# Designing a minibinder against a pyridoxal-phosphate dependent enzyme

The target is a pyridoxal-phosphate dependent enzyme from Actinomycetes.

Target sequence: MDRPARHGRGRLDGRPVGHRVAHSPGRGTRALVPMTAPDRFPLTITPTPLRRAPGLEDHLGSGPIWVKRDDLIGFAVAGNKARPLEYLIGDALAHGADVLVATGSPTSNFCPAAALAARRAGLYCELIHSGAPPADPPVTMRMSEAAGAQLRFDPTVSRADLDEVVHRRVVELRKRGRRPYSVPRGGATAIGGVGFAVAAQELATQCAELDIEAGTIVIPTGSGGTQAGLLAGRAGSNLPLQVVGASVSRPVEEIRARVHHLAGQCARLLGTLEPSADDVEVRDAVGAGFGVASVADRESAHLALTAVGLLLDDTYGAKAMTVLRALTRESDGPFIFWCTGGLPSALHALEGPA

Starting binder sequence: MTEDERIARSRMFDMIDDLPDDVQDRFVDMASESGDPRELLDRFDRLMDRVAAALAPKDPEAAADLRERKDFVSASIRAILDRDR

Backbone model:
Amino acid sequence: MDRPARHGRGRLDGRPVGHRVAHSPGRGTRALVPMTAPDRFPLTITPTPLRRAPGLEDHLGSGPIWVKRDDLIGFAVAGNKARPLEYLIGDALAHGADVLVATGSPTSNFCPAAALAARRAGLYCELIHSGAPPADPPVTMRMSEAAGAQLRFDPTVSRADLDEVVHRRVVELRKRGRRPYSVPRGGATAIGGVGFAVAAQELATQCAELDIEAGTIVIPTGSGGTQAGLLAGRAGSNLPLQVVGASVSRPVEEIRARVHHLAGQCARLLGTLEPSADDVEVRDAVGAGFGVASVADRESAHLALTAVGLLLDDTYGAKAMTVLRALTRESDGPFIFWCTGGLPSALHALEGPA
Amino acid sequence: MTEDERIARSRMFDMIDDLPDDVQDRFVDMASESGDPRELLDRFDRLMDRVAAALAPKDPEAAADLRERKDFVSASIRAILDRDR
């Protein structure tokens, strides 16, 4: 298939020829962070739309609200998870990987996106899921299977065990002579953050075109990768917006520290100014618990659907909308709601309990 | 293992994600050998201190960042484990 010139390969690298330092190559220690960002592996159709949401403004009595439509990213139903995958896959290929190892629940939106991305890149894919295989496989699991991923279940493994289980599997694969590349939940690494640093530049261009000169972005924040990448990219762009993360699963102080660290690592990779701790703004959005919608979260999902036509899942999107609703009572905006996707989960939430 | 102990281990594995493969593999082996979460945390601390020390001649800023992060993560984990007392 003939492709028009893409701006993927070398765009963030800036140095297509290897950089040789005078130092001996046989140093006794390894670098802790990558020296440069990897080439992009194209998956997405970007820029995603930035659209005003007057129905939401009218309902809330707020100043301007814009919606960043990463739910329309154009790679399966991945939503914004496709952005970090472009750079994680690029990094995997640059390191000569032959198998991608990822993790999540069987209903995870990340896992099928990772499986499909790996297939497109010619990588074998293993998905590590907690718990027993579901008797009735969800559509996300069926998509992973269709992509040819090997799904691994262990009924004794809880969600809290998954990071350790992935690391053990990676060691086992190396001992068998494979070249695994592991991805933590949600792709939340400095490398994955490059995808959102690019998104920050994309948004800065859209803001300039629309004369948005100040305001607040609201995002859901789970493992912190989205927020970290946006902050790193804001430091290297003319993005005039504050970023508020809605913490859906972790205590505020824990996720602030994690976001600050990841943003610093992402900024170092990009050669941009490292964000300070004061740049990391997080609101508690756990509510009734991770994966459990409060009354406010259900109202938020209903509002997004009826006022804008946005399908929000109750794990991430609804909780971020709940934070947006609170922020509109505290200031006049403008606001940007980052609609991250989660379509399979959003449709499942509309079906209600089985 | 208690849910707090599982969370404690998860935090340690979160921190090593961006470290070199040999450091990660070494920690996996330590975790496989240890049933006591406080003993594992002590070994984690010592491993991170050794990594920071090895890094310091080449990248002192990154070594300092690693030590600061390790101190924060370790304190958080001890607080989690102390809730079980």

All structures and binding outcomes here are computed, not measured.

## 1. Binder positions 10, 21 and 24

What happens with p.Ser10Arg in helix 1, plus p.Asp21Tyr and p.Gln24Ser in helix 2?

Result: Predicted affinity falls sharply, and the starting design stays. Originally, Ser10 hydrogen-bonds to target Asp163, Asp21 forms a salt bridge with target Arg174, and Gln24 rests against target His167. The variant cannot be placed reliably. Removing the charge opposite Arg174 is one possible cause.

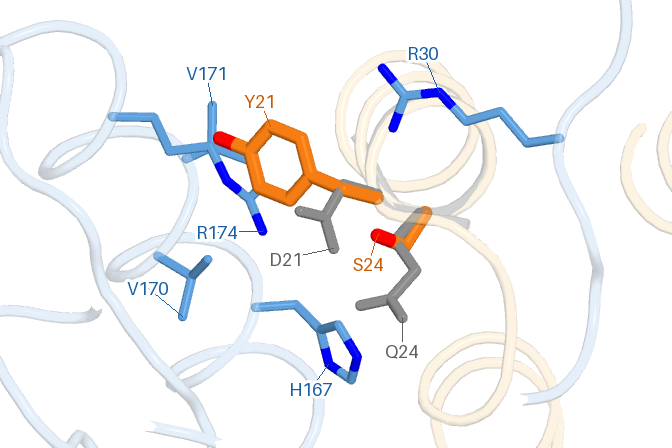
p.Asp21Tyr and p.Gln24Ser overlaid on the earlier pose near target His167 and Arg174, with old side chains gray, new ones orange and target residues blue. Throughout, dashed lines are the polar contacts of just the one model drawn; a bond that most other predictions lack is treated as absent in the text.

## 2. Binder positions 7, 14 and 65

How do p.Ile7Glu and p.Asp14Glu in helix 1 fare with p.Asp65Glu in helix 4?

Result: Predicted affinity rises, making this the best design so far. Asp14 pairs with target Arg250, whereas Glu14 also reaches target Arg258. Glu65 gains a hydrogen bond to target His261 and a salt bridge with target Arg268. Position 7 makes no lasting contact either way. Glutamate's extra reach plausibly helps, though no substitution is isolated.

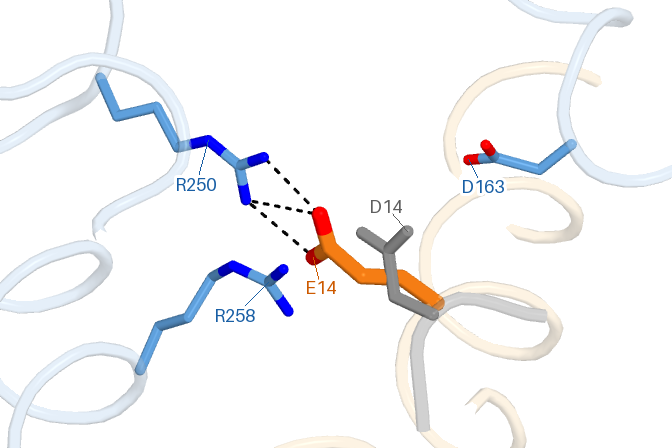
p.Asp14Glu with target Asp163, Arg250 and Arg258.

## 3. Binder positions 13 and 14

What follows from p.Phe13Tyr and p.Glu14Asp in helix 1?

Result: The variant comes out far behind in the prediction and is dropped. Phe13 lies against target Asp163, Glu164 and His167, while Glu14 pairs with target Arg250 and Arg258. No dependable pose emerges. The added hydroxyl may fit poorly, the shorter acid may fall short, or both.

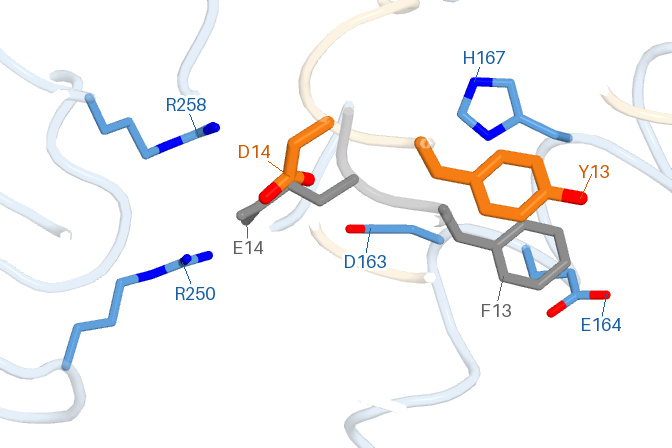
p.Phe13Tyr and p.Glu14Asp with target Glu164, His167, Arg250 and Arg258.

## 4. Binder position 13

What does p.Phe13Asp do alone?

Result: It is predicted to diminish binding greatly and is discarded. The variant has no trustworthy placement. Aspartate removes the ring and puts negative charge beside target Asp163 and Glu164, so both lost packing and repulsion are plausible.

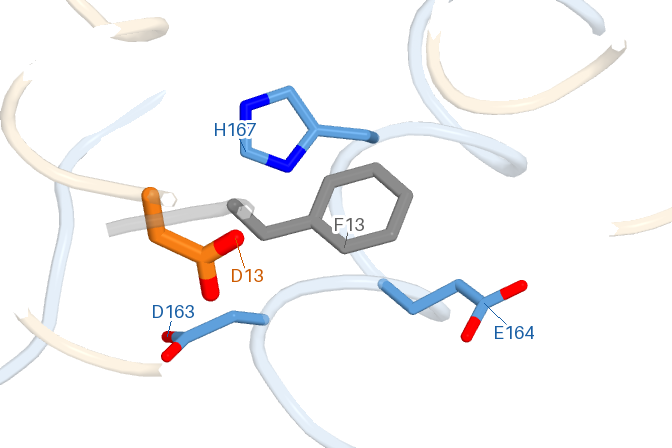
p.Phe13Asp overlaid on the earlier pose beside target Asp163, Glu164 and His167.

## 5. Binder positions 61, 76 and 79

How does helix 4 respond to p.Glu61Ala, p.Ser76Val and p.Ala79Met?

Result: Predicted affinity increases, and all three are carried forward. None of the old residues touches the target consistently. Val76 now packs against target Glu254, while Ala61 and Met79 make no lasting contact. The added nonpolar surface may help, but credit cannot be divided.

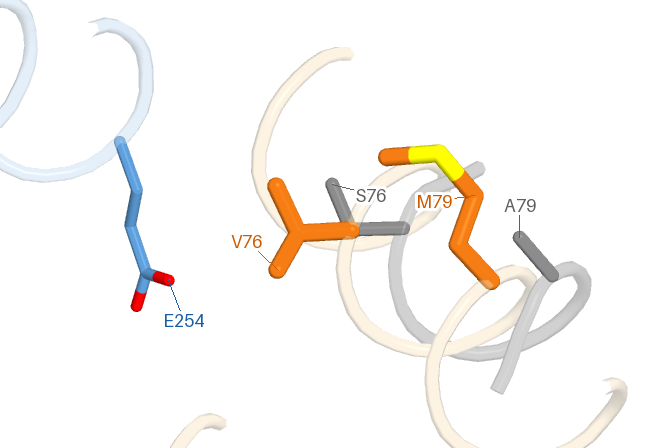
p.Ser76Val and p.Ala79Met with target Glu254.

## 6. Binder position 31

What is the effect of p.Ala31Gly in helix 2?

Result: Predicted affinity decreases steeply, so alanine stays. Ala31 only grazes target Glu164 and Arg168, yet the variant loses any reliable pose. Such light contact explains little; glycine's flexibility may instead destabilize the helix.

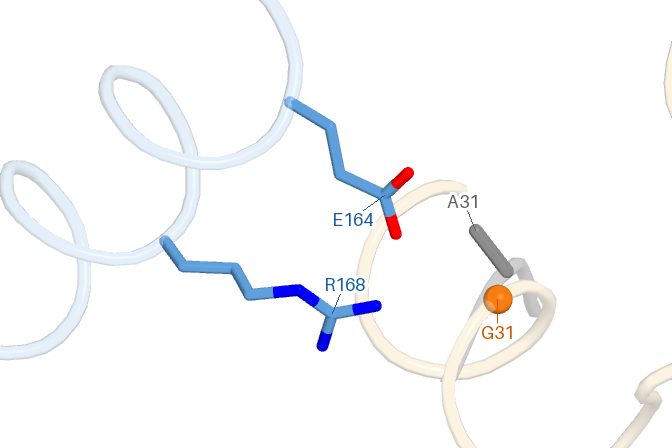
p.Ala31Gly overlaid on the earlier pose near target Glu164 and Arg168.

## 7. Binder positions 6, 11 and 51

What comes of p.Arg6Thr and p.Arg11Gln in helix 1, with p.Val51Ala in helix 3?

Result: The combination is predicted to diminish binding severely and is set aside. Arg6 and Arg11 form salt bridges with target Asp161 and Glu254, respectively, and Val51 brushes target Leu32. The variant's placement is uncertain. Neutral replacements cannot preserve those charge pairs, which may contribute.

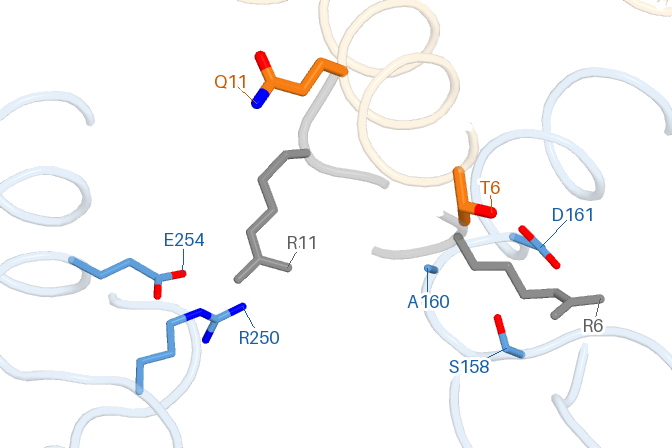
p.Arg6Thr and p.Arg11Gln with target Asp161, Arg250 and Glu254.

## 8. Binder positions 6, 9 and 69

What about p.Arg6Tyr and p.Arg9Tyr in helix 1, with p.Arg69Glu in helix 4?

Result: Predicted affinity falls a long way, and none is kept. Arg6 and Arg9 pair with target Asp161 and Glu164, while Arg69 packs against and hydrogen-bonds to target His261. No convincing pose remains, possibly because tyrosines cannot complement the acidic patch.

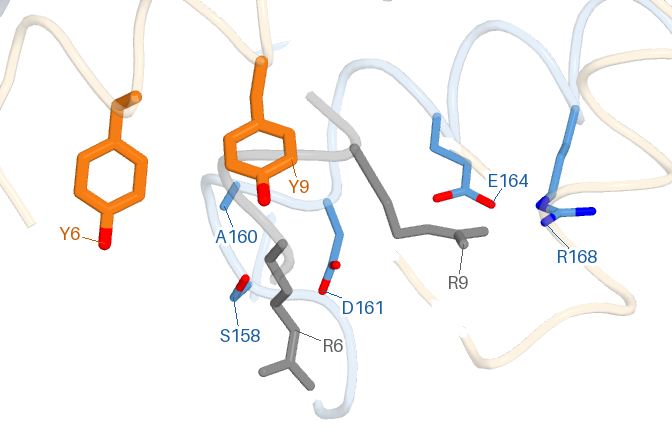
p.Arg6Tyr and p.Arg9Tyr overlaid on the earlier pose near target Asp161 and Glu164.

## 9. Binder positions 10 and 58

Where do p.Ser10Gly in helix 1 and p.Lys58Arg in helix 3 leave the design?

Result: This variant comes out ahead in the prediction and becomes the best design so far. Gly10 gives up serine's hydrogen bond to target Asp163, only skimming it and target Ala160. Arg58 packs against target Arg30, where lysine had no lasting contact. Binder Ile16 gains packing with target His167, while binder Val76 leaves target Glu254. A smaller residue at position 10 may let the helix settle differently.

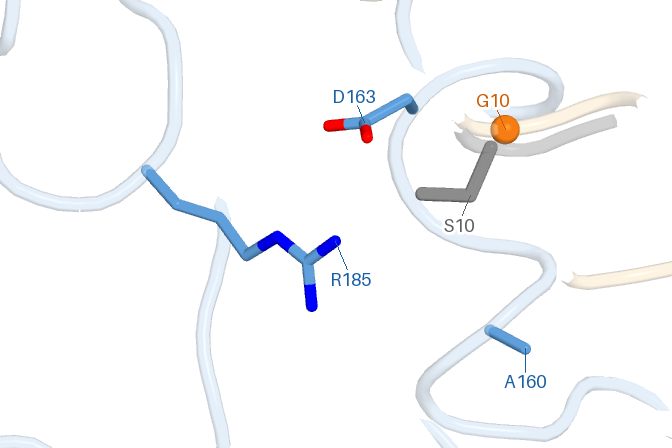
p.Ser10Gly with target Ala160, Asp163 and Arg185.

## 10. Binder positions 11, 29 and 42

What do p.Arg11Val, p.Asp29Glu and p.Asp42Glu, in helices 1, 2 and 3, do together?

Result: They are predicted to boost binding and are retained. Val11, just touching target Arg258, gives up arginine's salt bridge with target Glu254 but also its likely repulsion from target Arg250. Positions 29 and 42 still make no sustained contact. Binder Gln24 and Glu65 gain hydrogen bonds to target Arg174 and Gln265, while binder Glu14 loses target Arg250. Arg11 thus appears dispensable, casting doubt on its role in variant 7.

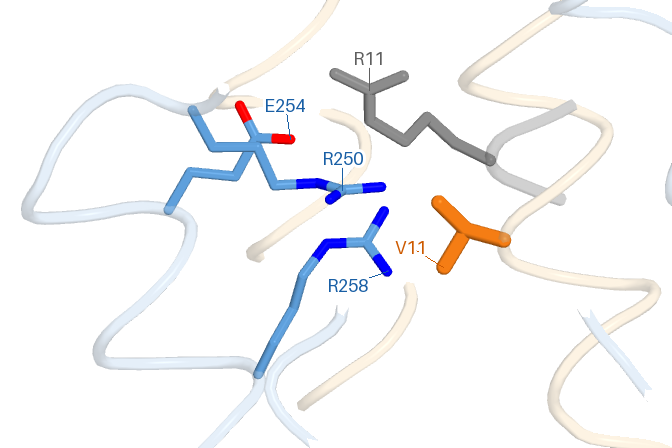
p.Arg11Val with target Arg250, Glu254 and Arg258.

## 11. Binder position 17

How does p.Asp17Thr in helix 1 fare?

Result: Predicted affinity rises, and threonine is carried forward. Asp17 hydrogen-bonds to target His167 and Ser182, with a backbone hydrogen bond to target Arg30. Thr17 keeps only the His167 bond. The contacts alone do not explain the gain; perhaps a neutral side chain costs less to shield from water here.

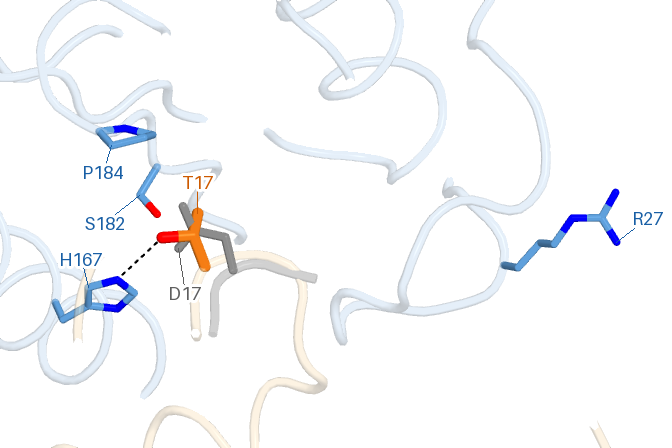
p.Asp17Thr with target Arg27, His167, Ser182 and Pro184.

## 12. Binder positions 21, 65 and 66

What happens when p.Asp21Pro in helix 2 joins p.Glu65Arg and p.Leu66Phe in helix 4?

Result: Predicted affinity decreases markedly, and the variant is dropped. Beforehand, Asp21 pairs with target Arg174, Glu65 hydrogen-bonds to target Gln265, and Leu66 has no regular partner. No reliable pose is found. Losing the salt bridge could matter, as could placing positive charge near target Arg268.

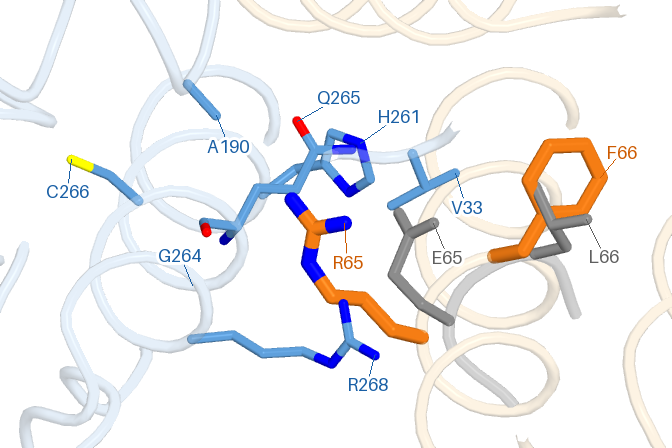
p.Glu65Arg and p.Leu66Phe overlaid on the earlier pose near target His261, Gln265 and Arg268.

## 13. Binder positions 3, 69 and 72

How does p.Glu3Leu in helix 1 combine with p.Arg69Thr and p.Phe72Leu in helix 4?

Result: The variant comes out far behind in the prediction and is not kept. Leu3 loses glutamate's hydrogen bond to target Ser158. Phe72 packs against target Ala257, Arg258 and His261, whereas Leu72 only grazes target His260. Thr69 keeps the packing on target His261 and adds a hydrogen bond, but the binder shifts. Lost anchoring at positions 3 and 72 may outweigh that addition.

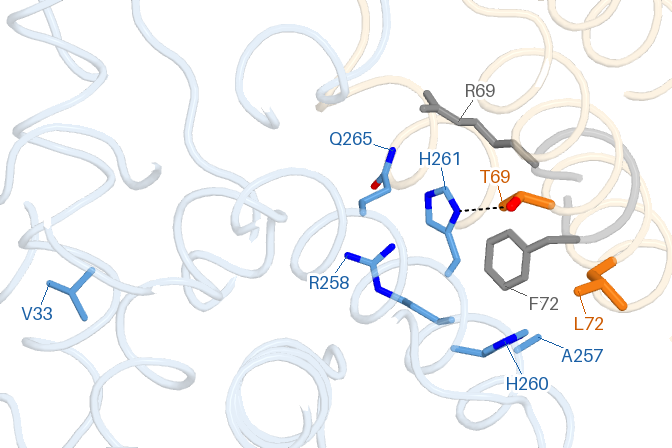
p.Phe72Leu and p.Arg69Thr with target Ala257, Arg258, His260 and His261.

## 14. Binder position 13

What does another ring, p.Phe13His, do in helix 1?

Result: Predicted affinity falls steeply, so phenylalanine remains. Phe13 packs against target Asp163, Glu164 and His167, with a backbone hydrogen bond to the last; the histidine variant has no dependable pose. Every replacement tried is more polar, suggesting that this site prefers a nonpolar ring.

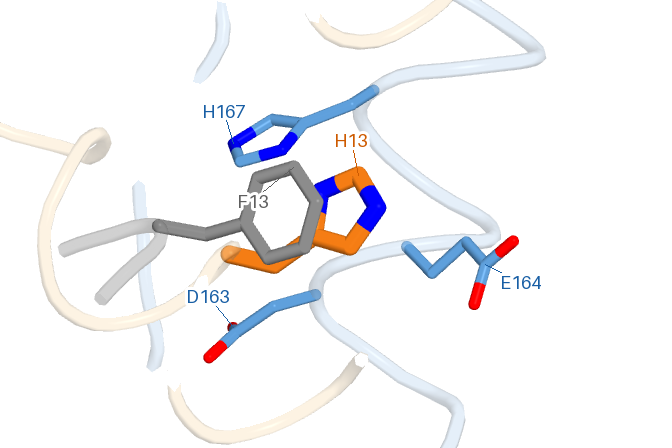
p.Phe13His with target Asp163, Glu164 and His167.

## 15. Binder positions 18, 62 and 69

What follows from p.Asp18Gly in a loop, with p.Ala62Met and p.Arg69Ala in helix 4?

Result: They are predicted to diminish binding substantially and are discarded. Position 18 has no lasting contact either way. Position 62 trades a light touch on target Arg268 for one on target Met35. Ala69 hardly reaches target His261, against which arginine packs. The binder shifts, and its Glu65 loses the bond to target Gln265. Reduced packing may contribute.

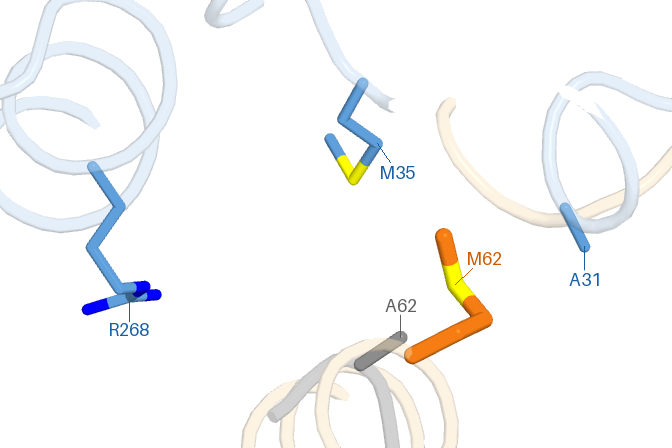
p.Ala62Met with target Ala31, Met35 and Arg268.

## 16. Binder positions 6, 14 and 18

How do p.Arg6Leu and p.Glu14Asp in helix 1 fare with p.Asp18Glu in the following loop?

Result: Predicted affinity decreases greatly, and the best design so far stands. Leu6 preserves packing on target Ala160 and Asp161 but loses the salt bridge. Asp14 loses glutamate's pairing with target Arg258, and Glu18 adds only glancing contacts. Binder Glu7 gains salt bridges with target Arg250 and Arg258, apparently without compensating.

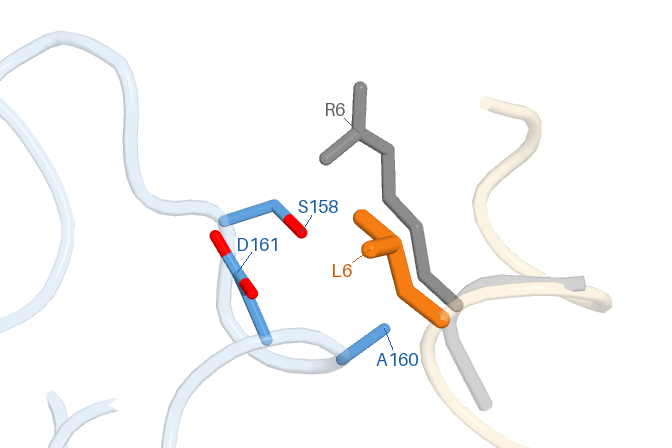
p.Arg6Leu with target Ser158, Ala160 and Asp161.

## The resulting design

The overall best is variant 11, which accumulates the substitutions of variants 2, 5, 9, 10 and 11. It comes out far ahead of the starting design in the prediction, with a confidently modelled interface.

Final binder sequence: MTEDEREARGVMFEMITDLPDDVQDRFVEMASESGDPRELLERFDRLMDRVAAALAPRDPAAAAELRERKDFVSAVIRMILDRDR

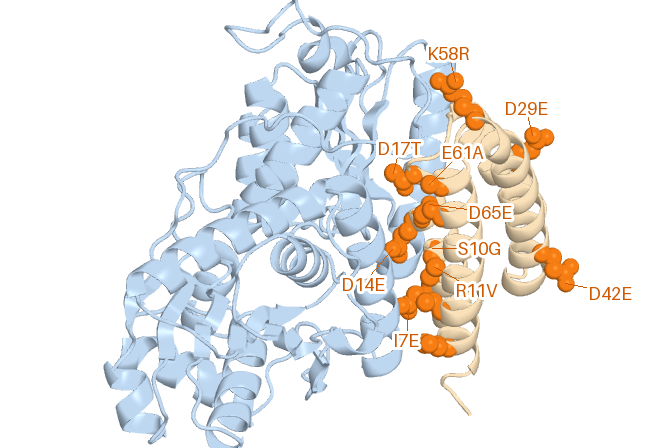
The whole final complex, with the target pale blue, the binder pale orange and side chains that differ from the start as orange spheres.

## What this target wants from a binder

In binder helix 1, the predictions favor Phe13 against target Asp163, Glu164 and His167, and arginines at positions 6 and 9 opposite target Asp161 and Glu164. They also favor a long acid at position 14 for target Arg258 and a neutral threonine at 17 for target His167.

In helix 2, binder Asp21, Gln24 and Asp25 engage target Arg174, while binder Val28 supplies nonpolar packing. In helix 4, binder Phe72 and Arg69 cover the surface around target His261, and binder Glu65 bonds to target Gln265. Binder Met79 and Arg83 meet target Glu254.

The clearest predicted penalties come from aspartate or histidine at binder position 13 and glycine at 31. Removing the charge at 6 or 21, shortening Glu14, or replacing Arg69 or Phe72 also looks unfavorable, though these were tried only in combinations.